# Shaping a nanobody against an AraC family regulator

The starting design is a 125-residue nanobody that finds no convincing resting place on its target, an AraC family transcriptional regulator from Caballeronia (possibly a single domain of it). Nothing here is measured in a lab: every structure and every outcome is a computer prediction.

Target: MSQSHFSRAFKNATGQPPHFCLTTERLKFAQSMLSEGTLPLIDVAARAGFQTQQHFTEVFHRYVGSTPRAFRLANARSKRR

Starting nanobody: DVQLVESGGGLVQPGGSLRLSCAASGRTSGIVLTGWFRQAPGKEREFVVAIALLGGTKDAVSLEGRFTISRDNAKNTVYLQINSLRPEDTAVYYCASALPGHGPNFEDPSEYDYWGQGTLVTVSS

Co-folded model of the target and the binder:
């Protein structure tokens, strides 16, 4: 089954394409990496399955509400006692 | 195909608090951003605070942290807690939500696809 065919069928049943669900899973993984360590953002993007850091940053901002850098900084501050 | 209904508005005294609710129904599974805006008489609609699907929040700097957003995913409901109410907070408060594919400026009302009818908050002067 082609990706386009599956995408259309999935969208009709849920109102969202399968890409949306995969994107949220990748971003949740990215959030955990940003919270747990100091990997360079380019490496976080690659491990989360994004081809470029620029695309990762744009998508992360859209779904998370902050840039990956800002997210990491906010979590570092919140982990202080 | 997404309906938003605000509730919890009313008349309050200065220094008081209110919690507004935004209940979502319909095809809500694709919503990535929910925000609160307000419009006082004679003024343009103003961004208050927003929460993203994956947890990020942003509030308007001018509101000095008096407005806190939270979400109950089990109830498909987003809340706005307003503390230390002032007469200038008097406005109709609107809930709005967005699908993916919009730009990065979630303070911009044009970035939102669905809007509620609003709930009036009046702070006595």
């Amino acid at each position: 089954m082609s990706q386009s065919h599956f995408s259309r069928a999935f969208k009709n049943a849920t109102g969202q394409p399968p890409h949306f669900c995969l994107t949220t899973e990748r971003l949740k993984f990215a959030q955990s990496m940003l919270s747990e360590g100091t990997l360079p953002l380019i490496d976080v993007a690659a491990r989360a399955g994004f081809q470029t850091q620029q695309h990762f940053t744009e998508v992360f901002h859209r779904y998370v509400g902050s840039t990956p850098r800002a997210f990491r900084l906010a979590n570092a501050r919140s982990k202080r006692r | 195909d997404v309906q938003l209904v605000e509730s919890g508005g009313g008349l309050v005294q200065p220094g008081g608090s209110l919690r507004l609710s935004c209940a979502a129904s319909g095809r809500t599974s694709g919503i990535v951003l929910t925000g609160w805006f307000r419009q006082a008489p004679g003024k343009e609609r103003e961004f208050v605070v927003a929460i993203a699907l994956l947890g990020g929040t942003k509030d308007a700097v001018s509101l000095e942290g008096r407005f806190t957003i939270s979400r109950d995913n089990a109830k498909n409901t987003v809340y706005l807690q307003i503390n230390s109410l002032r007469p200038e907070d008097t406005a109709v408060y609107y809930c709005a939500s967005a699908l993916p594919g919009h730009g990065p400026n979630f303070e911009d009302p044009s970035e939102y696809d669905y809007w509620g009818q609003g709930t009036l908050v009046t702070v006595s002067s």

Residues are numbered sequentially along each chain, not by an antibody scheme. Each mutant is built on and compared with the baseline, the best design so far.

## Ser29→Arg

Q: Binder Ser29, in CDR1, has no contacts we can trust while the pose is uncertain. What does a long, positive arginine do here?

A: The prediction is essentially unchanged, and the baseline stays. Arg29 finds no lasting partner on the target, which may be why.

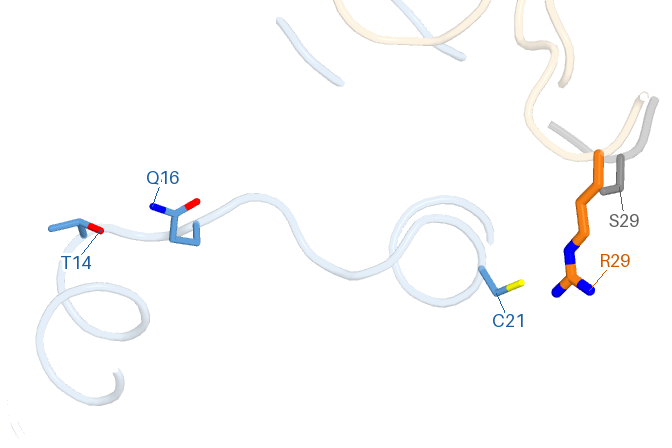
Ser29→Arg, with the old side chain in gray, the new one in orange and target Thr14, Gln16 and Cys21 in blue. Dashes in these pictures mark polar contacts in a single prediction; the text goes by what most predictions agree on, which may be fewer bonds.

## Pro104→Tyr

Q: Binder Pro104, in CDR3, likewise has no reliable contacts. What if it becomes tyrosine?

A: The mutant comes out about level and is not kept. Tyr104 lies against target Glu58 and His61, hydrogen-bonding to the first with its side chain and the second with its backbone. These contacts do not explain the lack of gain.

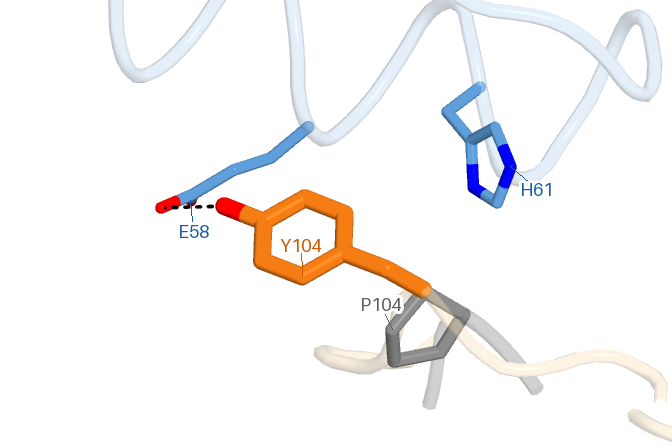
Pro104→Tyr beside target Glu58 and His61.

## Ala52→Ile/Leu54→Lys

Q: Neither of these binder CDR2 residues has a defined partner. How does adding a branched side chain at 52 and a charge at 54 fare?

A: It comes out behind in the prediction, and both mutations are dropped. The pose remains uncertain, so contacts offer no explanation.

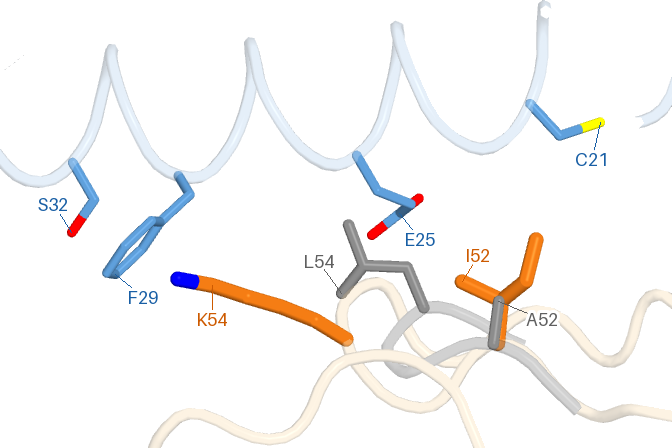
Ala52→Ile/Leu54→Lys, with the old binder overlaid on the new pose, near target Cys21, Glu25, Phe29 and Ser32.

## Ala52→Trp

Q: Suppose binder Ala52, still without a settled partner, alone becomes tryptophan. What follows?

A: The predicted effect is large and positive, making this the baseline. Trp52 rests against target Tyr63, Val64 and Gly65. Its broad ring probably supplies enough nonpolar surface to settle the nanobody in one place.

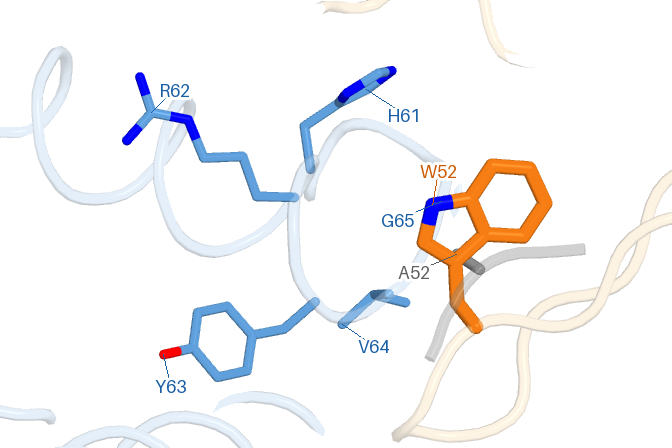
Ala52→Trp with the target stretch from His61 to Gly65.

## Pro100→Glu

Q: Binder Pro100, in CDR3, leans on target Tyr63. What happens with a flexible, acidic glutamate?

A: This mutant comes out ahead, and Glu100 joins the baseline. It retains the packing and adds a hydrogen bond to Tyr63, while its backbone bonds to target Arg62. The gain plausibly reflects a carboxylate that suits the tyrosine hydroxyl, along with a backbone freed from proline's ring.

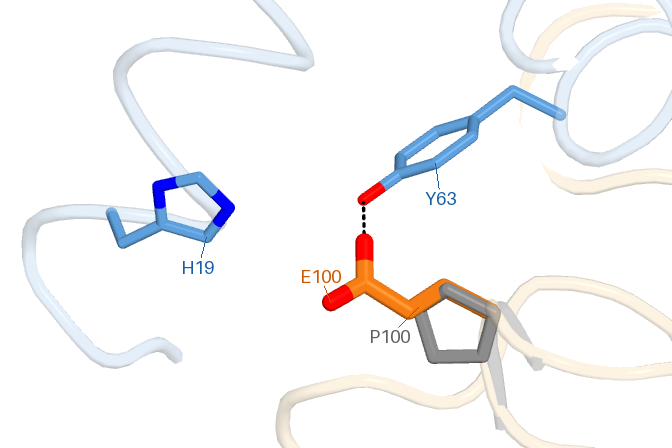
Pro100→Glu, with the old binder overlaid on the new pose, near target His19 and Tyr63.

## Gly55→Arg

Q: Binder Gly55, in CDR2, only grazes target Tyr63 and Val64. What does arginine make of this spot?

A: It falls far behind in the prediction, so glycine stays. Arg55 hydrogen-bonds to the backbone of target Gly65, but the nanobody shifts, pulling binder Leu53 off target Phe20 and binder Leu54 off target Thr24. The new bond apparently cannot repay the lost packing.

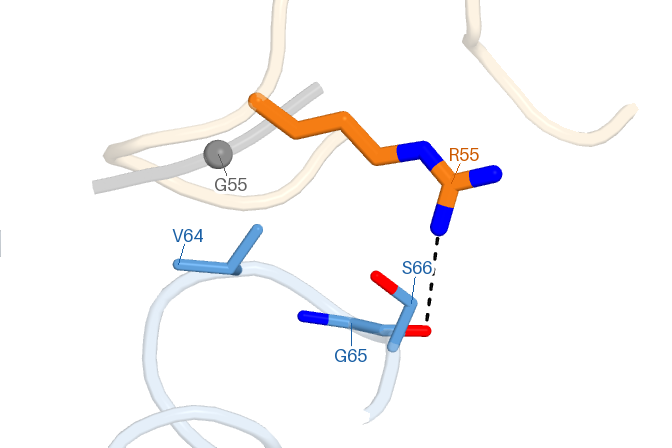
Gly55→Arg beside target Val64, Gly65 and Ser66.

## His102→Lys/Pro104→Ile

Q: In CDR3, binder His102 lies against target Arg62 and hydrogen-bonds to its backbone, while Pro104 touches nothing consistently. What if they become lysine and isoleucine?

A: The predicted effect is positive, and both are carried forward. Ile104 packs against target His61 and Arg62, and the backbones of binder Lys102 and Gly101 hydrogen-bond to Arg62, although binder Leu54 loses target Thr24. A better-seated CDR3 is the likely reason, but neither mutation can be credited alone.

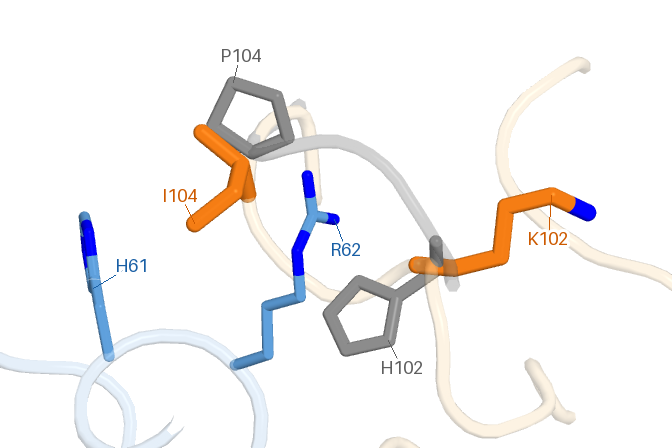
His102→Lys/Pro104→Ile with target His61 and Arg62.

## Ser29→Arg on the current baseline

Q: Binder Ser29 now rests on target Gln16. How does arginine fare in this setting?

A: Again the effect is neutral, and serine stays. Arg29 touches the same glutamine, so its extra length and charge seem to add little.

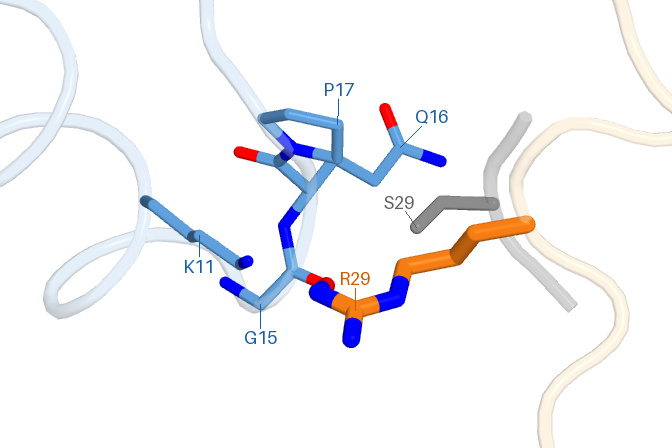
Ser29→Arg near target Lys11, Gly15, Gln16 and Pro17.

## Trp52→Ala

Q: Binder Trp52 covers target Tyr63, Val64 and Gly65. With CDR3 remodelled, what does a return to alanine do?

A: The predicted effect is strongly negative, and tryptophan is retained. Ala52 reaches only Val64, and binder Gly101 loses its bond to target Arg62. Binder Val32 and Leu99 gain contacts with Arg62, and Leu53 a backbone bond with Tyr63, but these apparently cannot replace the ring's broad coverage.

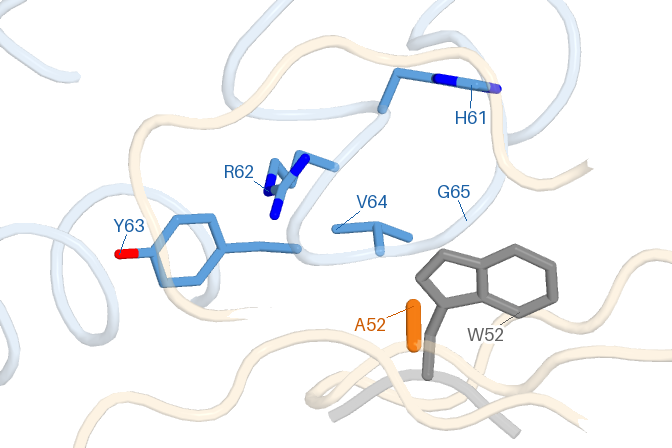
Trp52→Ala with target His61 through Gly65.

## Leu54→Ala

Q: Binder Leu54 sits among target Leu27, Lys28, Tyr63 and Val64, its backbone hydrogen-bonded to Gln31 and to the backbone of Tyr63. What if it is trimmed to alanine?

A: The mutant comes out far behind and is discarded. No dependable pose remains, suggesting that leucine anchors the nanobody by filling this largely nonpolar pocket.

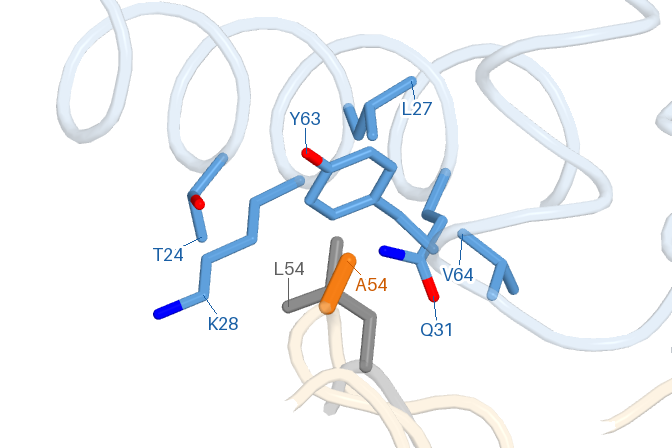
Leu54→Ala among target Thr24, Leu27, Lys28, Gln31, Tyr63 and Val64.

## Ile104→Arg

Q: Binder Ile104 lies against target His61 and Arg62. How does arginine compare?

A: It comes out behind in the prediction, leaving isoleucine in place. Arg104 brings its positive charge close to Arg62, and binder Gly101 loses its bond to that residue. Repulsion is the likely cause.

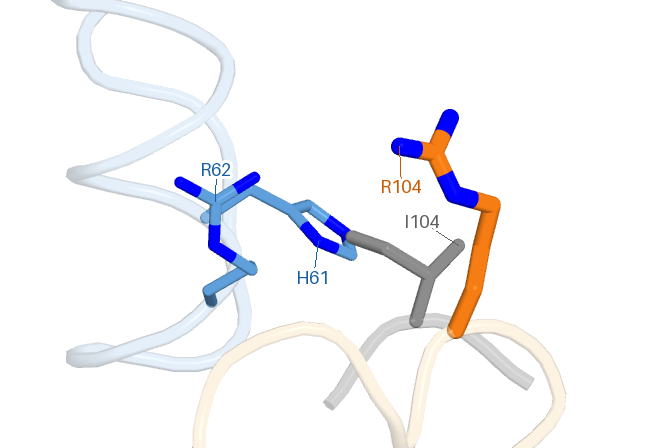
Ile104→Arg beside target His61 and Arg62.

## Thr34→Ser

Q: Binder Thr34, in CDR1, makes no persistent target contact. What does removing its methyl group do?

A: The prediction hardly moves, and the baseline stands. A conservative change away from the contact surface presumably disturbs little.

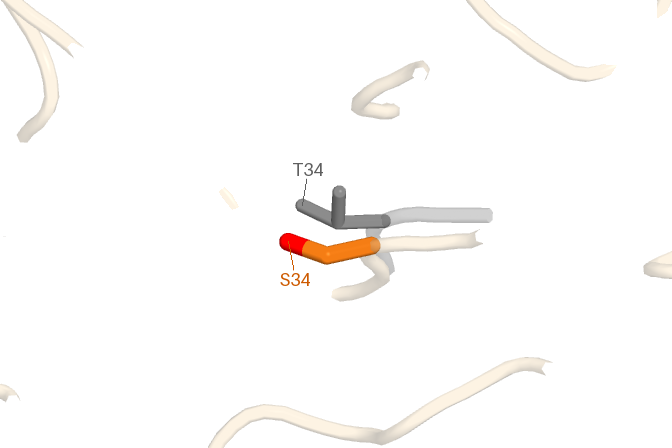
Thr34→Ser, with no target residue near enough to draw.

## Ile31→Tyr/Gly55→Thr

Q: Binder Ile31, in CDR1, brushes target Phe20, and binder Gly55 just reaches target Val64. What comes of enlarging them to tyrosine and threonine?

A: A large negative effect is predicted, and neither is kept. The nanobody no longer has a well-defined pose. Together with Gly55→Arg, this hints that position 55 needs glycine's small size or backbone freedom, though Tyr31 could also be responsible.

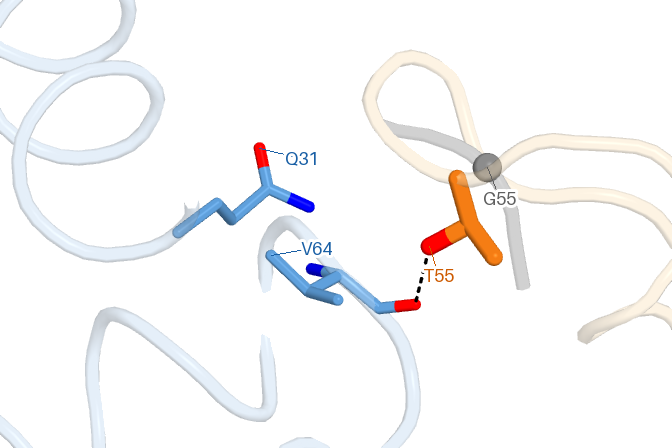
Gly55→Thr with target Gln31 and Val64.

## Leu54→Tyr

Q: Binder Leu54 still contacts target Leu27, Lys28, Gln31, Tyr63 and Val64. What about a larger, aromatic tyrosine?

A: Tyrosine lands far behind in the prediction, so leucine remains. The pose becomes uncertain, as it does with alanine. The pocket seems to select for shape, with alanine too small and tyrosine too bulky or polar.

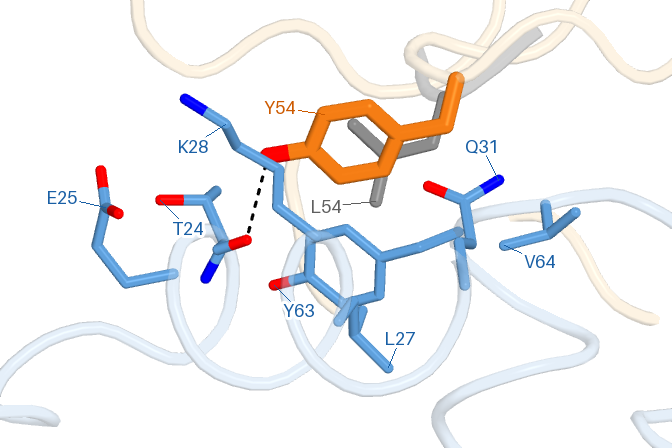
Leu54→Tyr among target Thr24, Glu25, Leu27, Lys28, Gln31, Tyr63 and Val64.

## Ser29→Thr/Gly101→Ala

Q: Binder Ser29 touches target Gln16, and the backbone of binder Gly101 bonds to target Arg62. What does an extra methyl group on each do?

A: The predicted effect is negative, and the pair is set aside. Thr29 keeps Gln16 and adds target Phe20, but Ala101 only skims Arg62. Binder Glu100 also loses a hydrogen bond to target His19, and binder Ile104 slips off target His61. Losses clustered in CDR3 point toward Ala101, though no mutant isolates it.

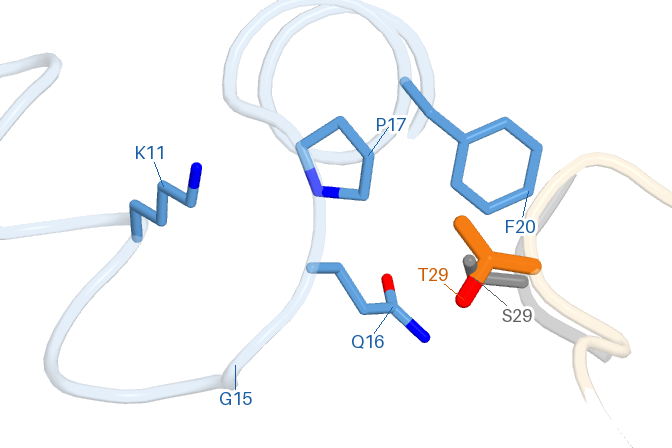
Ser29→Thr near target Lys11, Gly15, Gln16, Pro17 and Phe20.

## Trp52→Gly

Q: Binder Trp52 spans target Tyr63, Val64 and Gly65. What happens with glycine in its place?

A: The mutant comes out far behind, and the baseline holds. The nanobody cannot be placed reliably, probably because the ring's packing is gone and CDR2 is more flexible.

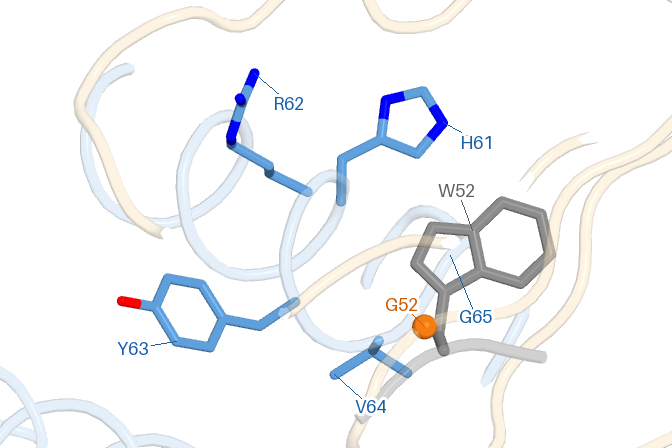
Trp52→Gly with target His61 through Gly65.

## What this target wants from a binder

The best design carries Ala52→Trp/Pro100→Glu/His102→Lys/Pro104→Ile. It comes out far ahead of the start, with a confidently predicted interface.

Final nanobody: DVQLVESGGGLVQPGGSLRLSCAASGRTSGIVLTGWFRQAPGKEREFVVAIWLLGGTKDAVSLEGRFTISRDNAKNTVYLQINSLRPEDTAVYYCASALEGKGINFEDPSEYDYWGQGTLVTVSS

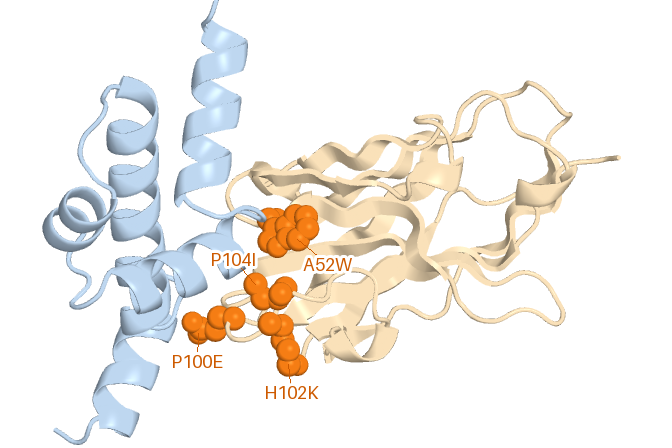
The whole final complex, with the target in pale blue, the binder in pale orange and side chains that differ from the start as orange spheres.

The predictions favor a binder that grips target His61 through Gly65 with both CDR2 and CDR3. In CDR2, they favor a broad aromatic ring at 52, over target Tyr63, Val64 and Gly65, and a leucine-sized nonpolar side chain at 54, among target Leu27, Lys28, Tyr63 and Val64. Binder Leu53 adds packing against target Phe20 and Tyr63, and binder Gly56 pairs backbone to backbone with target Val64.

In CDR3, they favor glutamate at 100, hydrogen-bonded to target His19 and Tyr63. Lys102 and Ile104 are favored as a pair, with the binder backbone at 101 and 102 bonding to target Arg62 and the isoleucine resting on target His61 and Arg62. CDR1 positions 29 and 34 appear indifferent to the single mutations tried.

The predictions argue against shrinking binder Trp52, resizing Leu54 or placing a positive charge at 104. They also favor leaving glycine at 55 and, less certainly, at 101. An added contact is no sure gain here, especially when it unseats packing elsewhere.